User: The target is a beta/gamma crystallin from Bosea: MIKAIYALMLLLAGAQLAQAQFVQPRLNVNAGKATPIRSFFNCQTDAIQAVSGTASHGSISTRQVTQYRCGNRTQRAVVADYTRHPGYRGPDEAFIYWGGNAQIRVHLNVQ

The starting design is a 64-residue minibinder: MYEIVRRVFEEFLALKGGKLPDEFHEPVFQEFKRLFRQREPGVKISDDVLRDMYQQVLQQLAAQ

The predicted pose of the binder on its target:
């Protein structure tokens, strides 16, 4: 009887750990200026990624940059920047699109 | 090197039930790194390079 109780408790604990793996943390951003939130690059081709985005309480803009990535000091990349609407503070949601078919939702906390 | 990282990434996805992470999460990368070091003990790349290649694999698979 005791061994069966331990086995059930272990199964329940395992299920809870699996759910925790997909919690999306909220990214804190400074309300005072554009904040880089994502970077896109291709280590194999050095190609510039096509990137765009939207936000509910702000805007997404992009910059072509060079970064130290993949062991390459001059890796070409595109940075997505978030800028809040004037006066907004609090939670926001952004969508970033790249490669034609990919999107991601970014959870923001504008401070 | 990318092909090696992608091969281990695909094993990692299978172990997690096949679900592609929606974005880069450092704790998830740390789990992947542990697997990568176990599967490829002879591959000598820094954690920073591995992180970048992990991010690239994630971005490319999401675009498919």
């Amino acid at each position: 009887m005791i061994k069966a109780i331990y086995a059930l408790m272990l199964l329940l604990a395992g299920a809870q750990l699996a759910q925790a793996q997909f919690v999306q943390p909220r990214l804190n951003v400074n309300a005072g200026k554009a904040t880089p939130i994502r970077s896109f690059f291709n280590c194999q081709t050095d190609a510039i990624q096509a990137v765009s985005g939207t936000a509910s309480h702000g805007s997404i803009s992009t910059r072509q940059v060079t970064q130290y990535r993949c062991g390459n000091r001059t890796q070409r990349a595109v940075v997505a920047d978030y800028t809040r609407h004037p006066g907004y503070r609090g939670p926001d949601e952004a969508f970033i699109y790249w490669g034609g078919n990919a999107q991601i939702r970014v959870h923001l906390n504008v401070q | 090197m990318y092909e090696i990282v992608r091969r281990v990434f695909e094993e990692f996805l299978a172990l997690k039930g096949g679900k592609l992470p929606d974005e880069f999460h450092e704790p998830v990368f740390q789990e992947f790194k542990r697997l990568f070091r176990q599967r490829e003990p002879g591959v000598k790349i820094s954690d920073d390079v591995l992180r970048d290649m992990y991010q690239q694999v994630l971005q490319q698979l999401a675009a498919q």

What is the site like?

Model: It includes the target's Arg38 to Asn42 strand, loop residues Cys43, Gln44, Arg69 and Cys70, and the area around Trp98. All structures and outcomes here are computed predictions, not measurements.

User: What does the binder mutation Asp52Tyr do in helix 3?

Model: The starting design has no reliable placement on the target, so Asp52 has no assignable contacts. The mutation is a predicted loss. Placement stays uncertain, leaving the reason unclear.

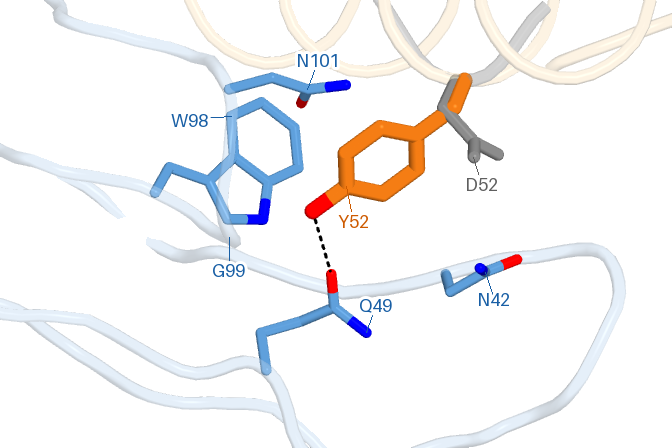
Asp52Tyr, with the old binder overlaid on the new pose, shows the old side chain in gray, the new in orange, and target residues including Asn42 and Trp98 in blue. Throughout, dashed lines are the polar contacts of just the one model drawn; the text follows the consensus of the predictions, so the two can differ.

User: And Met53Tyr, next door?

Model: Met53 likewise has no dependable contacts. This is a large predicted gain and becomes the parent sequence, the baseline for subsequent mutations. Tyr53 rests against target Cys43 and Cys70, suggesting that its broad ring suits this sulfur-rich patch.

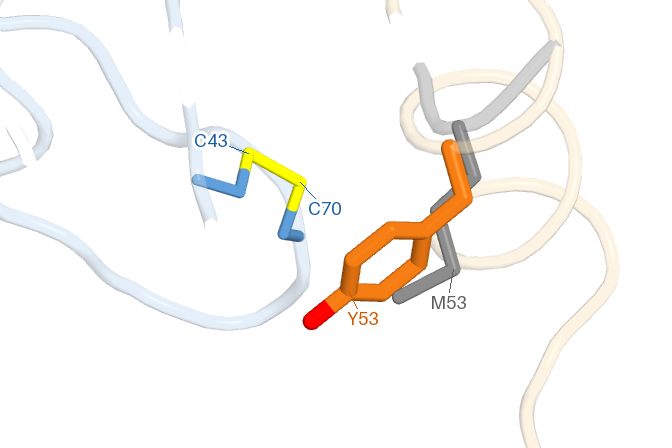
Met53Tyr is shown with target Cys43 and Cys70.

User: What about Tyr2His in helix 1?

Model: Tyr2 lies against target Gln44. Histidine is expected to hurt. It keeps that contact and adds a hydrogen bond, but the binder shifts, losing Tyr53's contact with target Cys70 and hydrogen bonds to target Ser39 and Asn42. Those losses probably outweigh the additions.

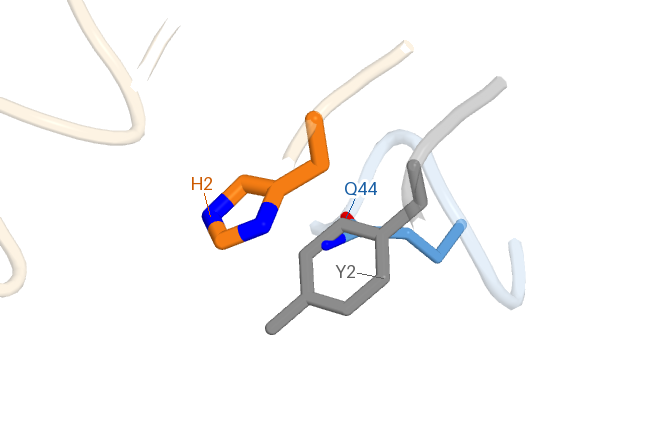
Tyr2His appears beside target Gln44.

User: How does Ala63Arg fare, near the end of helix 3?

Model: Ala63 touches target Gly99. With arginine, the design is far less likely to bind, by the model. It has no reliable placement, so contacts cannot explain why.

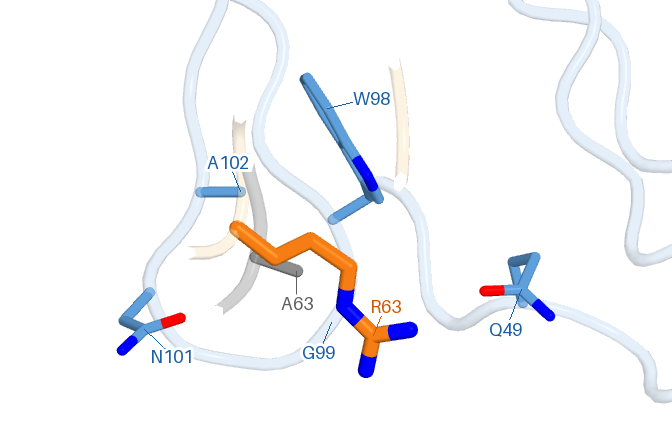
Ala63Arg is shown with target Trp98, Gly99 and Asn101.

User: And Asp22Ile, in a binder loop?

Model: Asp22 only grazes target Gln24 and Ile104. This round brings a large predicted loss. Isoleucine meets target Phe22 and Ile104 and forms a backbone hydrogen bond with Val23, but helix 3 trades away its bonds to target Ser39 for others. That rearrangement may be the cost.

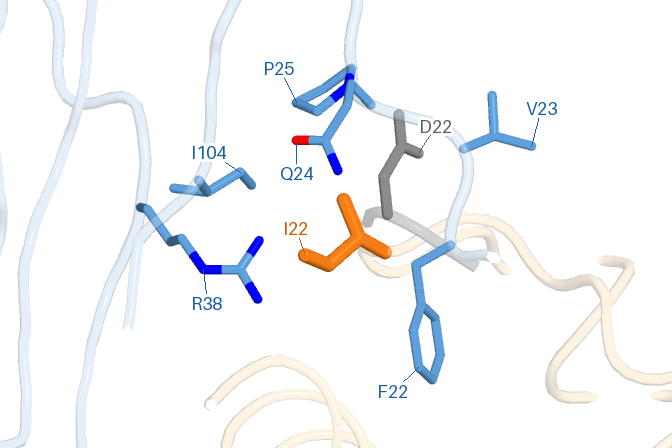
Asp22Ile is overlaid near target Phe22, Val23 and Ile104.

User: What about Phe24Asn in the same loop?

Model: Phe24 makes no lasting target contact. Asparagine is expected to help greatly and joins the parent sequence. It only brushes target Pro25, Ile37 and Arg38, but binder Asp22 replaces Glu23 in a salt bridge with target Arg38, and binder Gln59 reaches target Trp98. The benefit seems indirect, perhaps from a resettled loop.

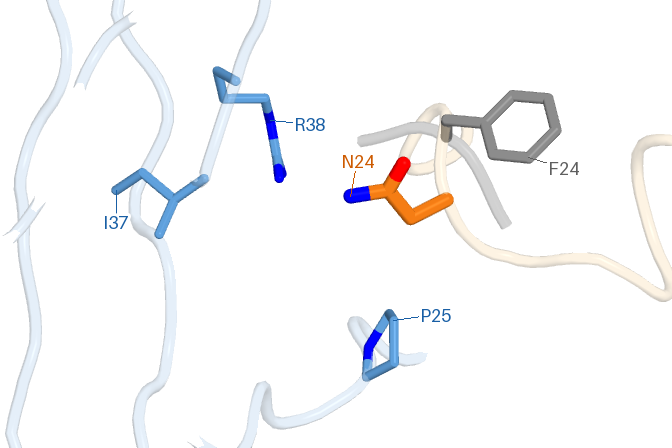
Phe24Asn is overlaid near target Pro25, Ile37 and Arg38.

User: What happens with Asp52Gly?

Model: Asp52 now nestles against target Phe41, Arg69 and Cys70, forming a salt bridge with Arg69 and a hydrogen bond to Cys70's backbone. The predicted loss is large. No dependable pose remains, plausibly because glycine removes those interactions and loosens the helix.

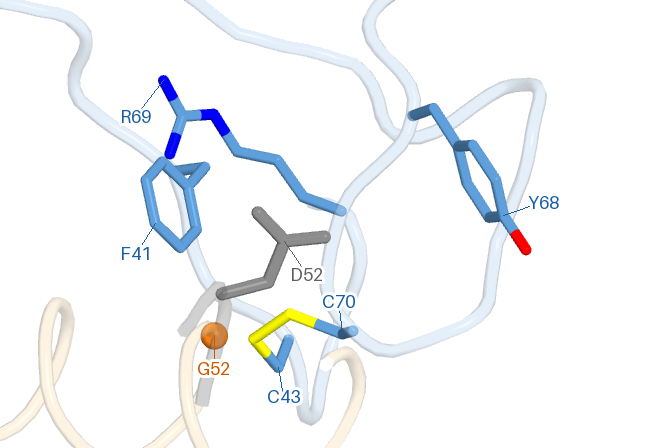
Asp52Gly is shown with target Phe41, Arg69 and Cys70.

User: And the reversal, Tyr53Met?

Model: In this parent sequence, Tyr53 touches target Cys70. Reverting is expected to hurt. Methionine still reaches Cys70, so the difference may lie in how well a rigid ring fits compared with a flexible chain.

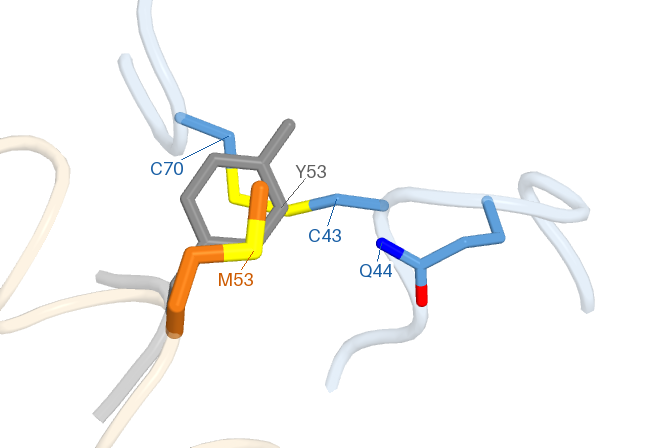
Tyr53Met appears with target Cys43, Gln44 and Cys70.

User: How about Gln56Ser in helix 3?

Model: Gln56 hydrogen-bonds to target Asn42, Gln44 and the Cys43 backbone. Serine makes the design more likely to bind, by the model, and is carried forward. It bonds to the backbones of target Phe41 and Cys43, while binder Tyr2 and Tyr53 gain contact with Cys43. The shorter side chain probably permits a closer fit.

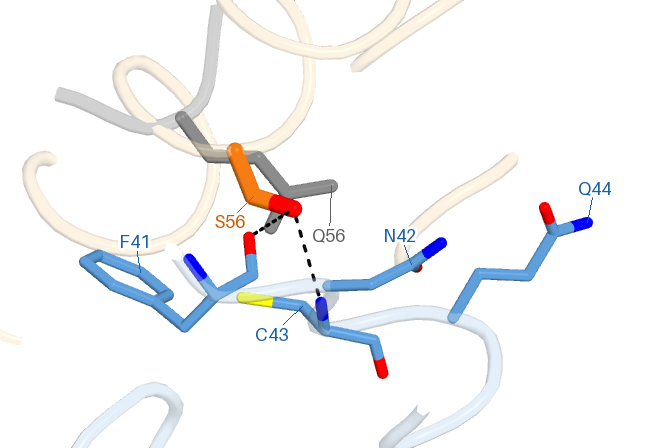
Gln56Ser is shown with target Phe41, Asn42, Cys43 and Gln44.

User: What does Asp52Phe do?

Model: Asp52 still pairs with target Arg69 and bonds to the Cys70 backbone. Phenylalanine is expected to hurt badly. The binder loses its defined placement, likely because a bulky, nonpolar ring can supply neither interaction.

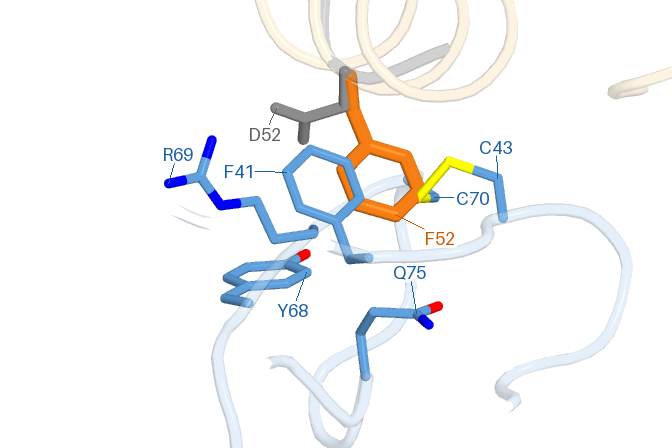
Asp52Phe is overlaid on the parent's pose near target Phe41, Arg69 and Cys70.

User: And Ser56Met?

Model: Ser56 bonds to the target backbone at Phe41 and Cys43. This round is a predicted loss. Methionine lies against target Asn42, Cys43 and Gln44 but lacks the hydroxyl for those bonds. Binder Tyr2 and Tyr53 lose contact with Cys43, suggesting that the added bulk holds the surfaces apart.

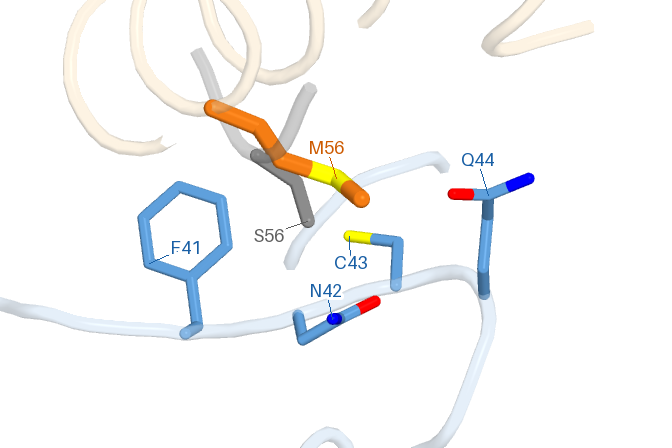
Ser56Met appears with target Phe41, Asn42, Cys43 and Gln44.

User: What about Tyr53Pro?

Model: Tyr53 covers target Cys43 and Cys70. By the model, the variant is much less likely to bind. Proline scarcely reaches Cys43, the binder shifts, and its Val49 leaves target Cys70. Besides removing the ring, proline probably distorts helix 3.

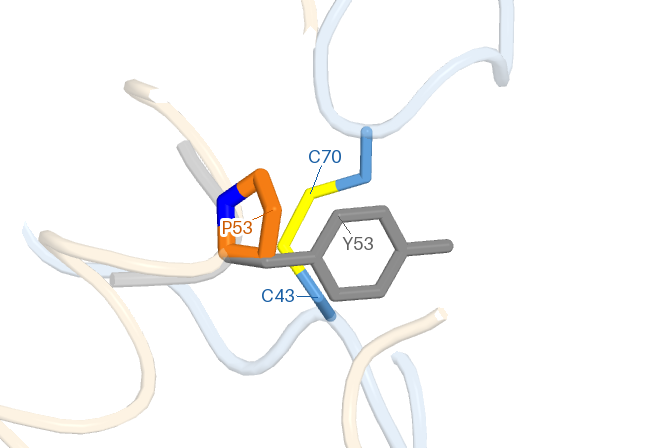
Tyr53Pro is shown with target Cys43 and Cys70.

User: How does Asp52Gln fare?

Model: Asp52 contacts target Phe41, Arg69 and Cys70. A large predicted loss follows. Glutamine preserves the packing and the hydrogen bond to Cys70, but the salt bridge disappears, as does binder Gln55's bond to target Arg69. This points to the negative charge as the important feature.

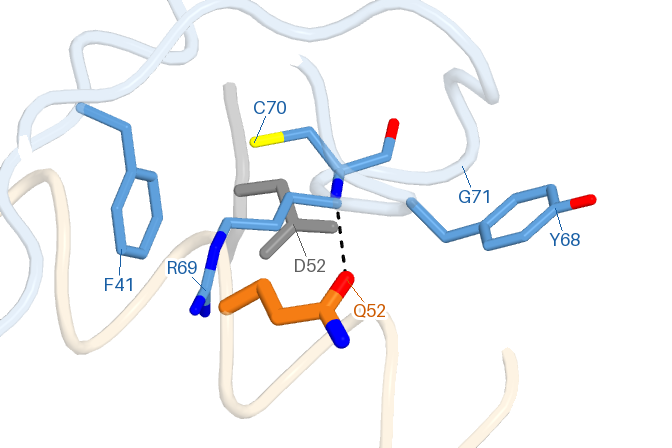
Asp52Gln appears with target Phe41, Arg69 and Cys70.

User: And Glu3Arg in helix 1?

Model: Glu3 hydrogen-bonds to target Gln44. Predicted binding is about unchanged, and the parent sequence stays. Arginine merely skims Gln44, so that bond probably contributes little.

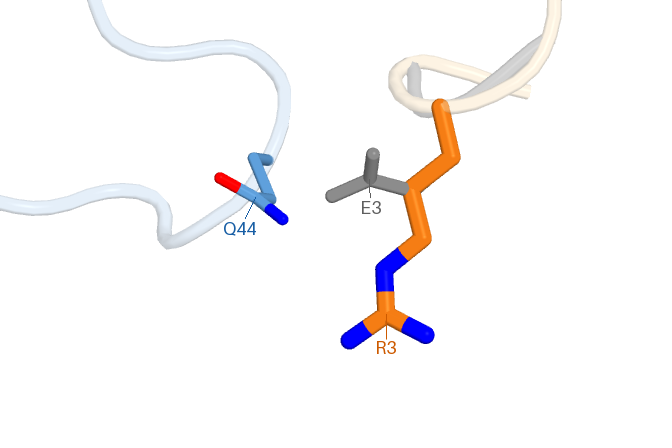
Glu3Arg is overlaid beside target Gln44.

User: What happens with Asp52Trp?

Model: Asp52 holds target Arg69 and the Cys70 backbone. Tryptophan is expected to hurt severely. No reliable pose emerges, consistent with a large, neutral ring displacing a small, charged anchor.

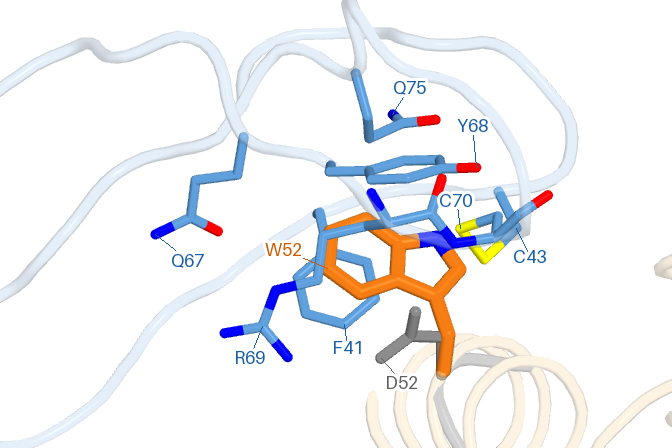
Asp52Trp is overlaid on the parent's pose near target Phe41, Arg69 and Cys70.

User: What about Ala63Lys?

Model: Ala63 touches target Gly99, and its backbone bonds to target Asn101. The prediction is essentially level, so alanine stays. Lysine hydrogen-bonds to target Gln49 and lies along Trp98 and Gly99, perhaps offsetting the lost Asn101 bond. Why arginine fares so differently in an earlier parent sequence is unclear.

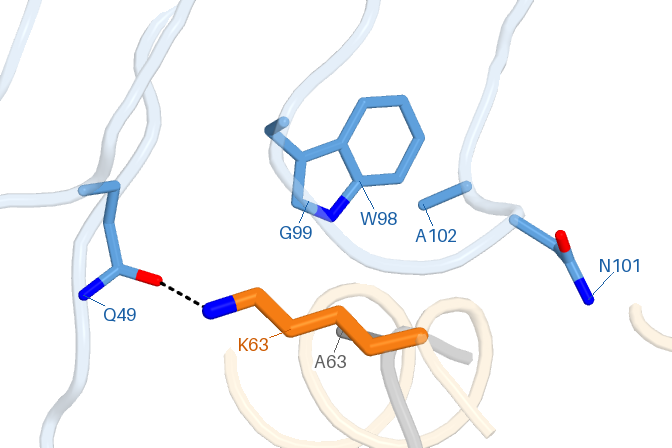
Ala63Lys is shown with target Gln49, Trp98 and Gly99.

User: Which design is best overall?

Model: The one combining Phe24Asn, Met53Tyr and Gln56Ser: MYEIVRRVFEEFLALKGGKLPDENHEPVFQEFKRLFRQREPGVKISDDVLRDYYQSVLQQLAAQ

It is a large predicted gain over the start, with a confidently modelled interface.

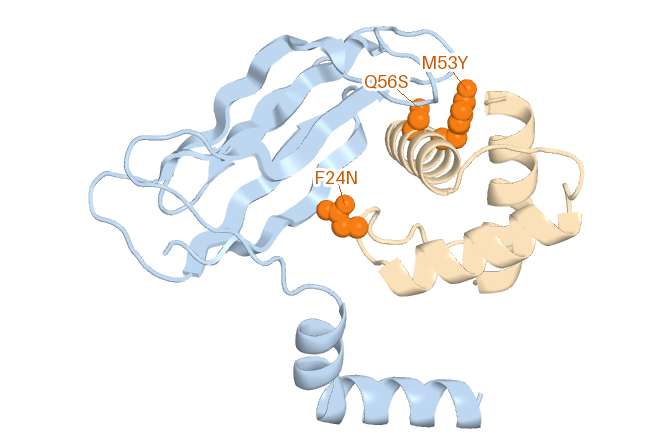
The final complex shows the target in pale blue and the binder in pale orange, with Asn24, Tyr53 and Ser56 as orange spheres.

User: What does this target want from a binder?

Model: The predictions favor an interface carried by helix 3. It presents aspartate at 52 for target Arg69, tyrosine at 53 for target Cys43 and Cys70, and a small hydrogen-bonding side chain at 56 for the target backbone. Binder Gln55, Gln59 and Gln60 add hydrogen bonds, though no round tests them directly. Outside that helix, the model prefers tyrosine to histidine at 2 and asparagine to phenylalanine at 24, and it tolerates a charge reversal at 3.

The predictions argue against removing the charge at 52, placing methionine or proline at 53, adding bulk at 56, or using isoleucine at 22 or arginine at 63. New contacts elsewhere appear to be a poor trade when they disturb the fit of helix 3.